# Sequence changes in a nanobody designed against a MerR HTH family regulatory protein

The target was a MerR HTH family regulatory protein from Planctomycetota, or possibly one domain of it: MPKAKQPLPLLTIRRIAGLTGQPVSRLRHLLDEHPEIQPAAVADGRSVYDRDAFLRVLSLVDQHEAAEAAR

The starting binder was a nanobody (VHH) of 124 residues: QVQLQESGGGLVQAGGSLRLSCAASGRTDSLASMGWFRQAPGKEREFVAAIFLGIGITYDADSVKGRFAISRDNAKNTVYLQMNSLKPEDTAVYYCAAGTKYSILTNPERADYWGQGTQVTVSS

Modelled complex:
Amino acid sequence: MPKAKQPLPLLTIRRIAGLTGQPVSRLRHLLDEHPEIQPAAVADGRSVYDRDAFLRVLSLVDQHEAAEAAR
Amino acid sequence: QVQLQESGGGLVQAGGSLRLSCAASGRTDSLASMGWFRQAPGKEREFVAAIFLGIGITYDADSVKGRFAISRDNAKNTVYLQMNSLKPEDTAVYYCAAGTKYSILTNPERADYWGQGTQVTVSS
Repeated sequence: MPKAKQPLPLLTIRRIAGLTGQPVSRLRHLLDEHPEIQPAAVADGRSVYDRDAFLRVLSLVDQHEAAEAAR
Repeated sequence: QVQLQESGGGLVQAGGSLRLSCAASGRTDSLASMGWFRQAPGKEREFVAAIFLGIGITYDADSVKGRFAISRDNAKNTVYLQMNSLKPEDTAVYYCAAGTKYSILTNPERADYWGQGTQVTVSS
């Protein structure tokens, strides 16, 4: 039975790393430093992140890369 | 390479609506994101809205939240900006932008390609 609308994607840390080209360890470090960013769910021991969390992570990555380029 | 062509700009009264289009051509399979910026006379270019093409996630500036919506036509390599409840302060040249990385486009330096711009004028 087809769905009427598609849900927004939920993303694992590994999926975010693959999309952004960032190491998983860097993303875990950023998330540890920012406890306000919480997963939408934990399924089978894996945290999954919604749209808002994904965008916040990307903003942090961008800020970090900008700071490194300025050095 | 990639060419971006905006359309749909014009003159509209406050409270009205417009839909901008941005058609991408060329090596569009390399694009990861597309979005819109705007620039009013004497001001810096500012971010409006963007979409990640592969996963469909969108985001927008606080100044347009709830009034503007970005969307994509999968069949045409075209993104749209639906602008509702327009205000005189929305008057600007609107530019389409595209990037080849999954990076946030709020920083215009992340855009690899730009369109020529389309004028939107909102009168009171």

The site was largely helical, with a hydrophobic patch (target L19, F54, L55, L58 and loop residue P9) flanked by the charged R51, D62 and E65. In the binder's CDR2 loop, F52, I55, I57 and Y59 covered the patch, and T58 made a backbone hydrogen bond to target R51. In CDR3, Y102 and I104 added packing, while R110 paired with the acidic residues. Numbering is sequential along each chain and follows no antibody scheme.

All structures and outcomes were computational predictions, and none was measured. Each mutant was made from the running best, initially the starting binder, and compared with it.

## Y59->F

Against the target, the Y59->F form was predicted to perform worse than the running best. Binder Y59 had rested on target L55, and phenylalanine kept its ring without the hydroxyl. The mutant could not be placed reliably on the target, and the original packing contact did not explain why the hydroxyl should matter.

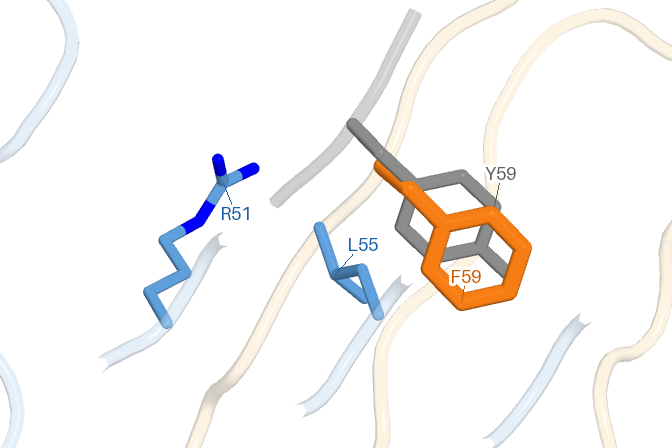
Y59->F beside target R51 and L55, with the old side chain in gray, the new one in orange and target residues in blue. In every panel, a dashed line is a polar contact in that particular model; the discussion ignores those that don't recur across predictions.

## I55->Q

With I55->Q, predicted affinity was greatly lowered. Binder I55 had lain against target F54, and no dependable arrangement emerged with glutamine. A flexible, polar amide was probably a poor substitute for a branched hydrocarbon beside an aromatic ring.

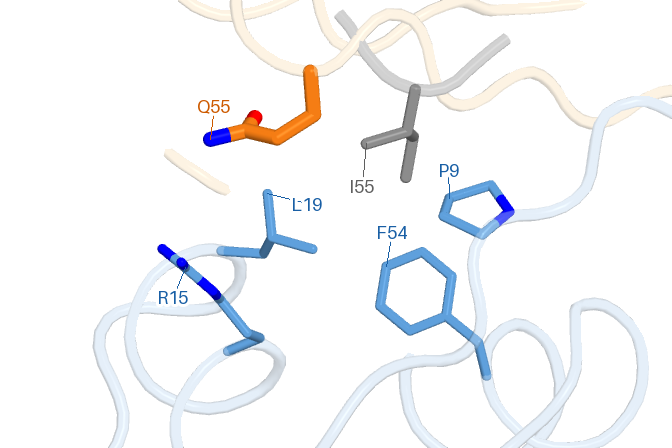
I55->Q with target P9, R15, L19 and F54.

## R110->K

As a variant of the running best, R110->K was modelled as a roughly equally effective binder. Arginine had formed salt bridges with target D62 and E65, whereas lysine paired with and packed against D62 alone. Elsewhere, binder I104 gained contact with target L55. A positive charge near D62 appeared sufficient, but the change was not carried forward.

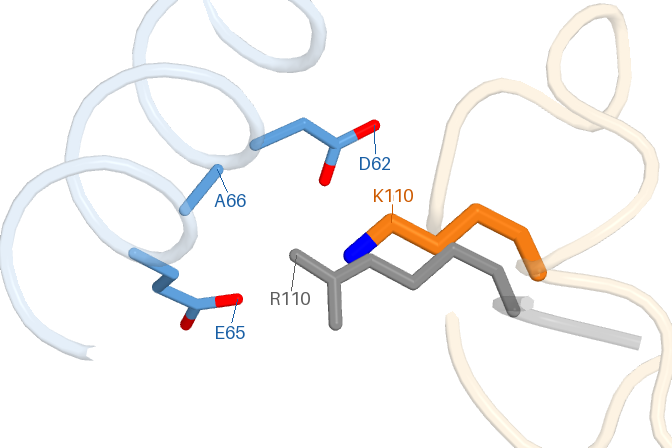
R110->K with target D62, E65 and A66.

## I55->V/Y102->H

Together, I55->V/Y102->H were predicted to disfavor binding. Binder I55 had touched target F54, and Y102 target L19, but the mutant's contacts were uncertain. Valine is shorter than isoleucine, and histidine is smaller and more polar than tyrosine, so either could have weakened the hydrophobic packing.

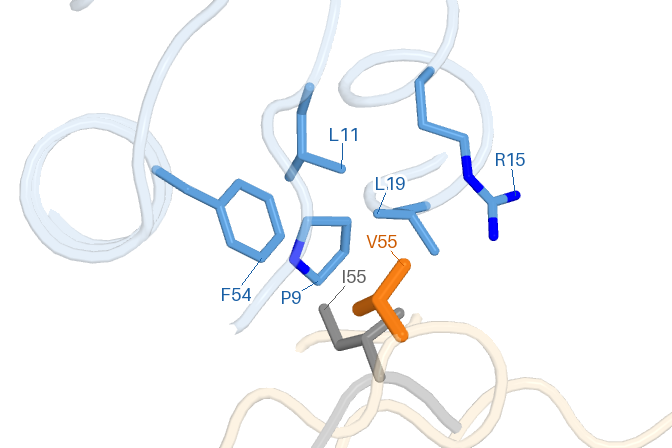
I55->V with target P9, L11, R15, L19 and F54.

## I57->E/T58->Y

Upon I57->E/T58->Y, the complex was expected to form less readily. Binder I57 had nestled among target P9, R51, F54 and L55, next to the backbone hydrogen bond from binder T58 to R51. The model gave no trustworthy placement for the mutant. A carboxylate in these mostly nonpolar surroundings may have been costly despite the nearby arginine, although the bulky tyrosine could also have disturbed the loop.

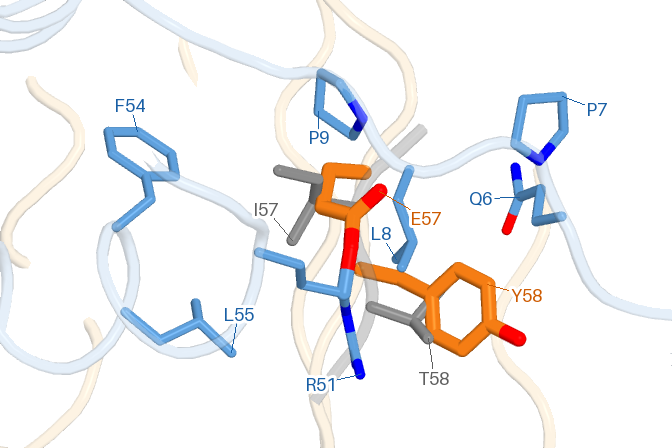
I57->E/T58->Y with target residues including P9, R51, F54 and L55.

## I55->T/I104->K

All told, the I55->T/I104->K mutant was predicted to bind far more weakly. The two isoleucines had packed against target F54 and L58, respectively, and the positions of their replacements were unresolved. Both changes brought polar groups to hydrophobic contacts, a plausible penalty that this mutant alone could not divide between them.

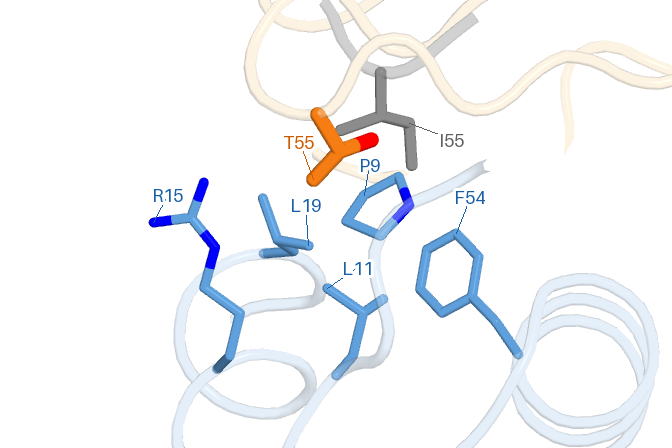
I55->T with target P9, L11, R15, L19 and F54.

## F52->M

The F52->M form performed far worse than the running best in the prediction. Binder F52 had sat against target F54 and L58, and methionine yielded no convincing complex. Since methionine is also hydrophobic, the flat, rigid shape of the ring seemed to matter.

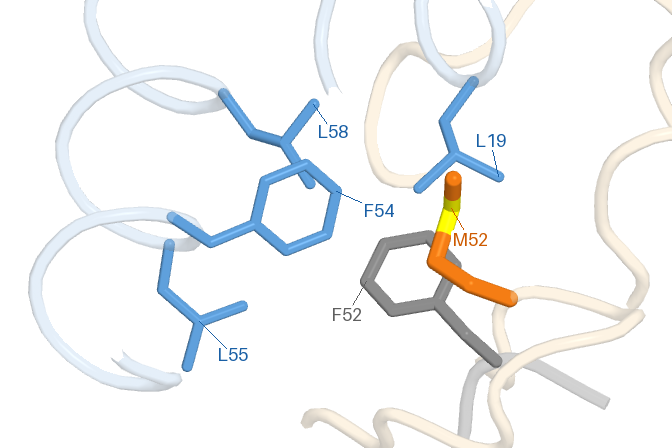
F52->M with target L19, F54, L55 and L58.

## F52->I/R110->Y

For F52->I/R110->Y, computed affinity was sharply lowered. The binder gave up both the ring that met target F54 and L58 and the charge that paired with target D62 and E65. Either loss could have contributed, and the modelled complex was too uncertain to reveal new contacts.

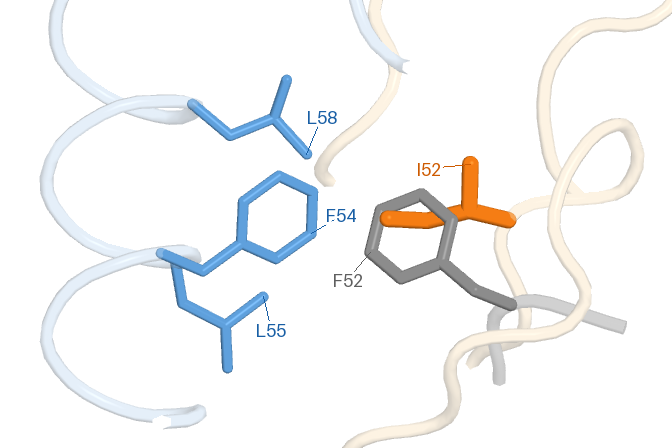
F52->I with target F54, L55 and L58.

## Y102->F/I104->T

The Y102->F/I104->T mutant was predicted to be a weaker binder. These CDR3 positions had contacted target L19 and L58, respectively, but no clear binding geometry remained. Threonine may have offered L58 too little nonpolar surface, although loss of the tyrosine hydroxyl could not be excluded as a cause.

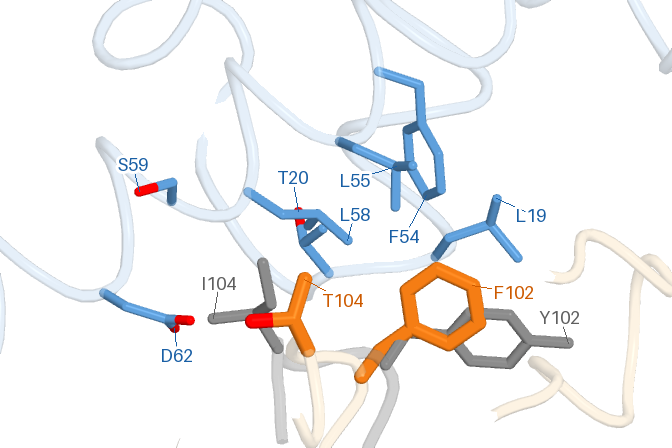
Y102->F/I104->T with target residues including L19, T20, L58 and S59.

## F52->S/Y102->R

Within the binding loops, F52->S/Y102->R strongly disfavored modelled binding. Binder F52 had covered target F54 and L58, and Y102 had covered target L19. The replacements could not be located with confidence, but a small polar serine and a charged arginine were presumably ill suited to this hydrophobic surface.

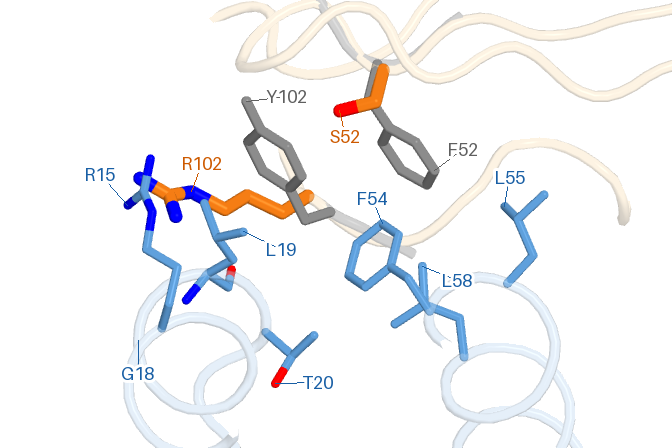
F52->S/Y102->R laid onto the earlier design's pose, with target residues including L19, T20, F54 and L58.

## I55->T

Upon I55->T alone, the complex was predicted to form less readily. Its geometry was again unsettled, but threonine probably made a poorer partner than isoleucine for target F54. The loss was smaller than with I55->T/I104->K, suggesting that the lysine had carried a cost of its own.

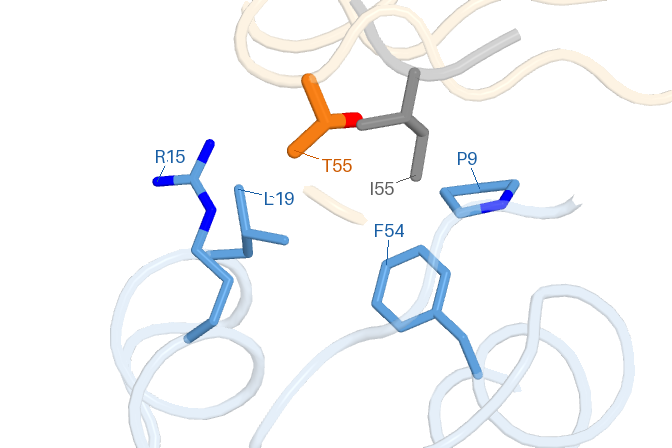
I55->T with target P9, R15, L19 and F54.

## I104->L/T106->R

Overall, the I104->L/T106->R mutant was predicted to bind more strongly. In CDR3, L104 retained the contact with target L58 and also reached S59, while binder Y102 gained packing against target T20. Neither threonine nor arginine at position 106 held a consistent target contact. The different branching of leucine may have fitted the helix better, but neither change was tested alone. Both were carried forward in the new running best.

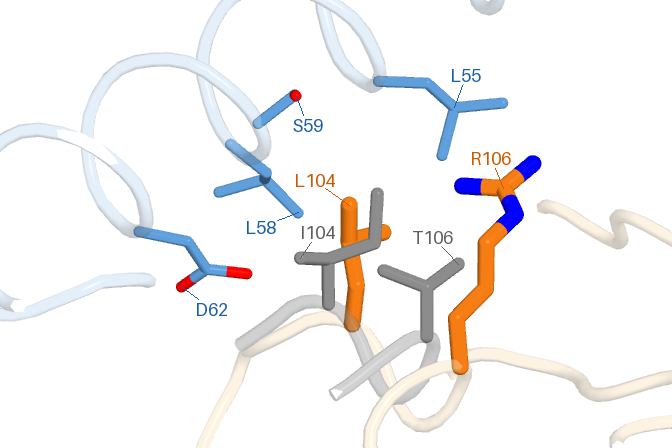
I104->L/T106->R with target L55, L58, S59 and D62.

## G54->E

Against the target, the G54->E form was predicted to perform better than the running best. This CDR2 position had no stable target contact before or after, so contacts did not explain the gain. An effect on loop shape or longer-range electrostatics was possible. The change joined I104->L/T106->R in the running best.

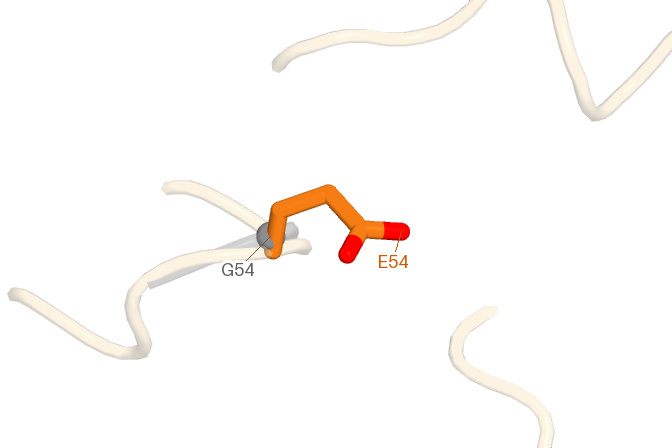
G54->E, with no target residue near enough to be drawn.

## S103->G

With S103->G, expected affinity was lowered relative to the running best. Binder S103 had made no lasting contact with the target, and glycine only grazed target D62. These contacts did not account for the loss, which might have reflected greater flexibility in CDR3 between Y102 and L104.

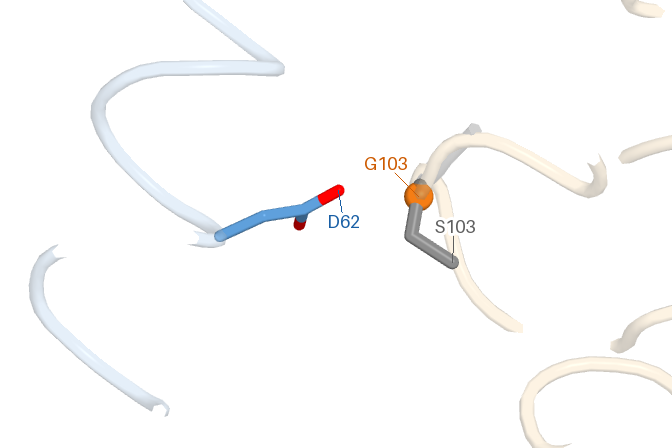
S103->G with target D62.

## F52->Y/A111->Y

As a variant of the running best, F52->Y/A111->Y was modelled as a much weaker binder. Y52 kept the contacts with target F54 and L58 and added L55, while CDR3 position 111 remained without a steady partner. Binder E54 gained a salt bridge with target R15, and L104 reached target D62, but binder I57 lost its packing against target L55. The added contacts therefore seemed to reflect a rearranged interface with a poorer fit.

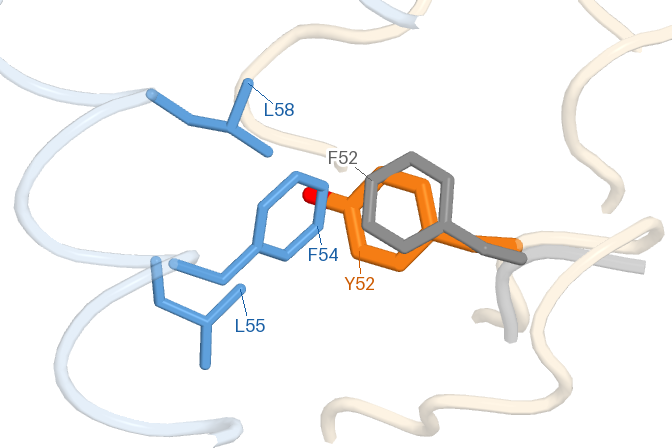
F52->Y in the double mutant, with target F54, L55 and L58.

## F52->Y

On its own, F52->Y was predicted to disfavor binding strongly, so a large loss did not require A111->Y. Tyrosine met target F54 and L58 just as phenylalanine had, leaving the result unexplained by contacts. The added hydroxyl may have been crowded, or buried without a hydrogen-bonding partner.

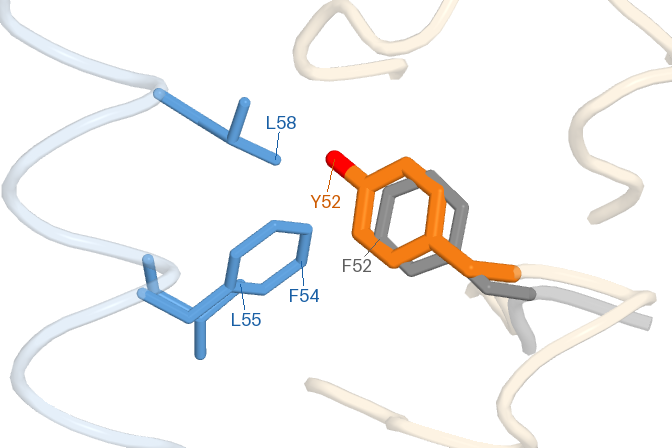
F52->Y with target F54, L55 and L58.

## The final design

The best design overall carried G54->E/I104->L/T106->R: QVQLQESGGGLVQAGGSLRLSCAASGRTDSLASMGWFRQAPGKEREFVAAIFLEIGITYDADSVKGRFAISRDNAKNTVYLQMNSLKPEDTAVYYCAAGTKYSLLRNPERADYWGQGTQVTVSS

It was predicted to bind far better than the starting nanobody, although its interface was modelled with only moderate confidence. Most original contacts persisted. In addition, binder I55 reached target L19, Y102 reached target T20 and F54, and L104 reached target S59. Binder R110 kept only its salt bridge with target D62.

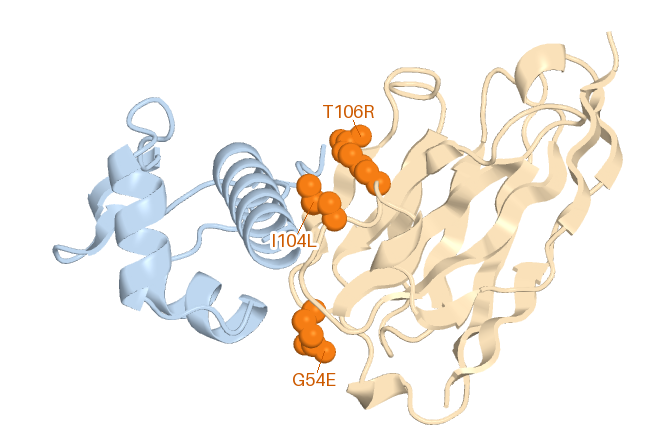
The final complex, with the target in pale blue, the binder in pale orange and the side chains from G54->E/I104->L/T106->R as orange spheres.

## What the target wants from a binder

The predictions favored close hydrophobic packing over target L19, F54, L55 and L58, carried by binder positions 52, 55, 57, 59, 102 and 104. Position 52 favored phenylalanine, with even methionine or tyrosine causing large losses. Position 55 favored isoleucine over polar residues, and position 59 tyrosine over phenylalanine. Retaining I57 and Y102 and an aliphatic residue at 104 was also favored, although that evidence came from paired changes.

At the edges, the favored design kept the backbone hydrogen bond from T58 to target R51 and a positive residue at 110 facing target D62, where lysine served about as well as arginine. Predicted binding also benefited from glutamate at 54 and from L104 together with R106. The changes to avoid were polar or charged replacements over the hydrophobic patch, glycine at 103, and every tested departure from phenylalanine at 52.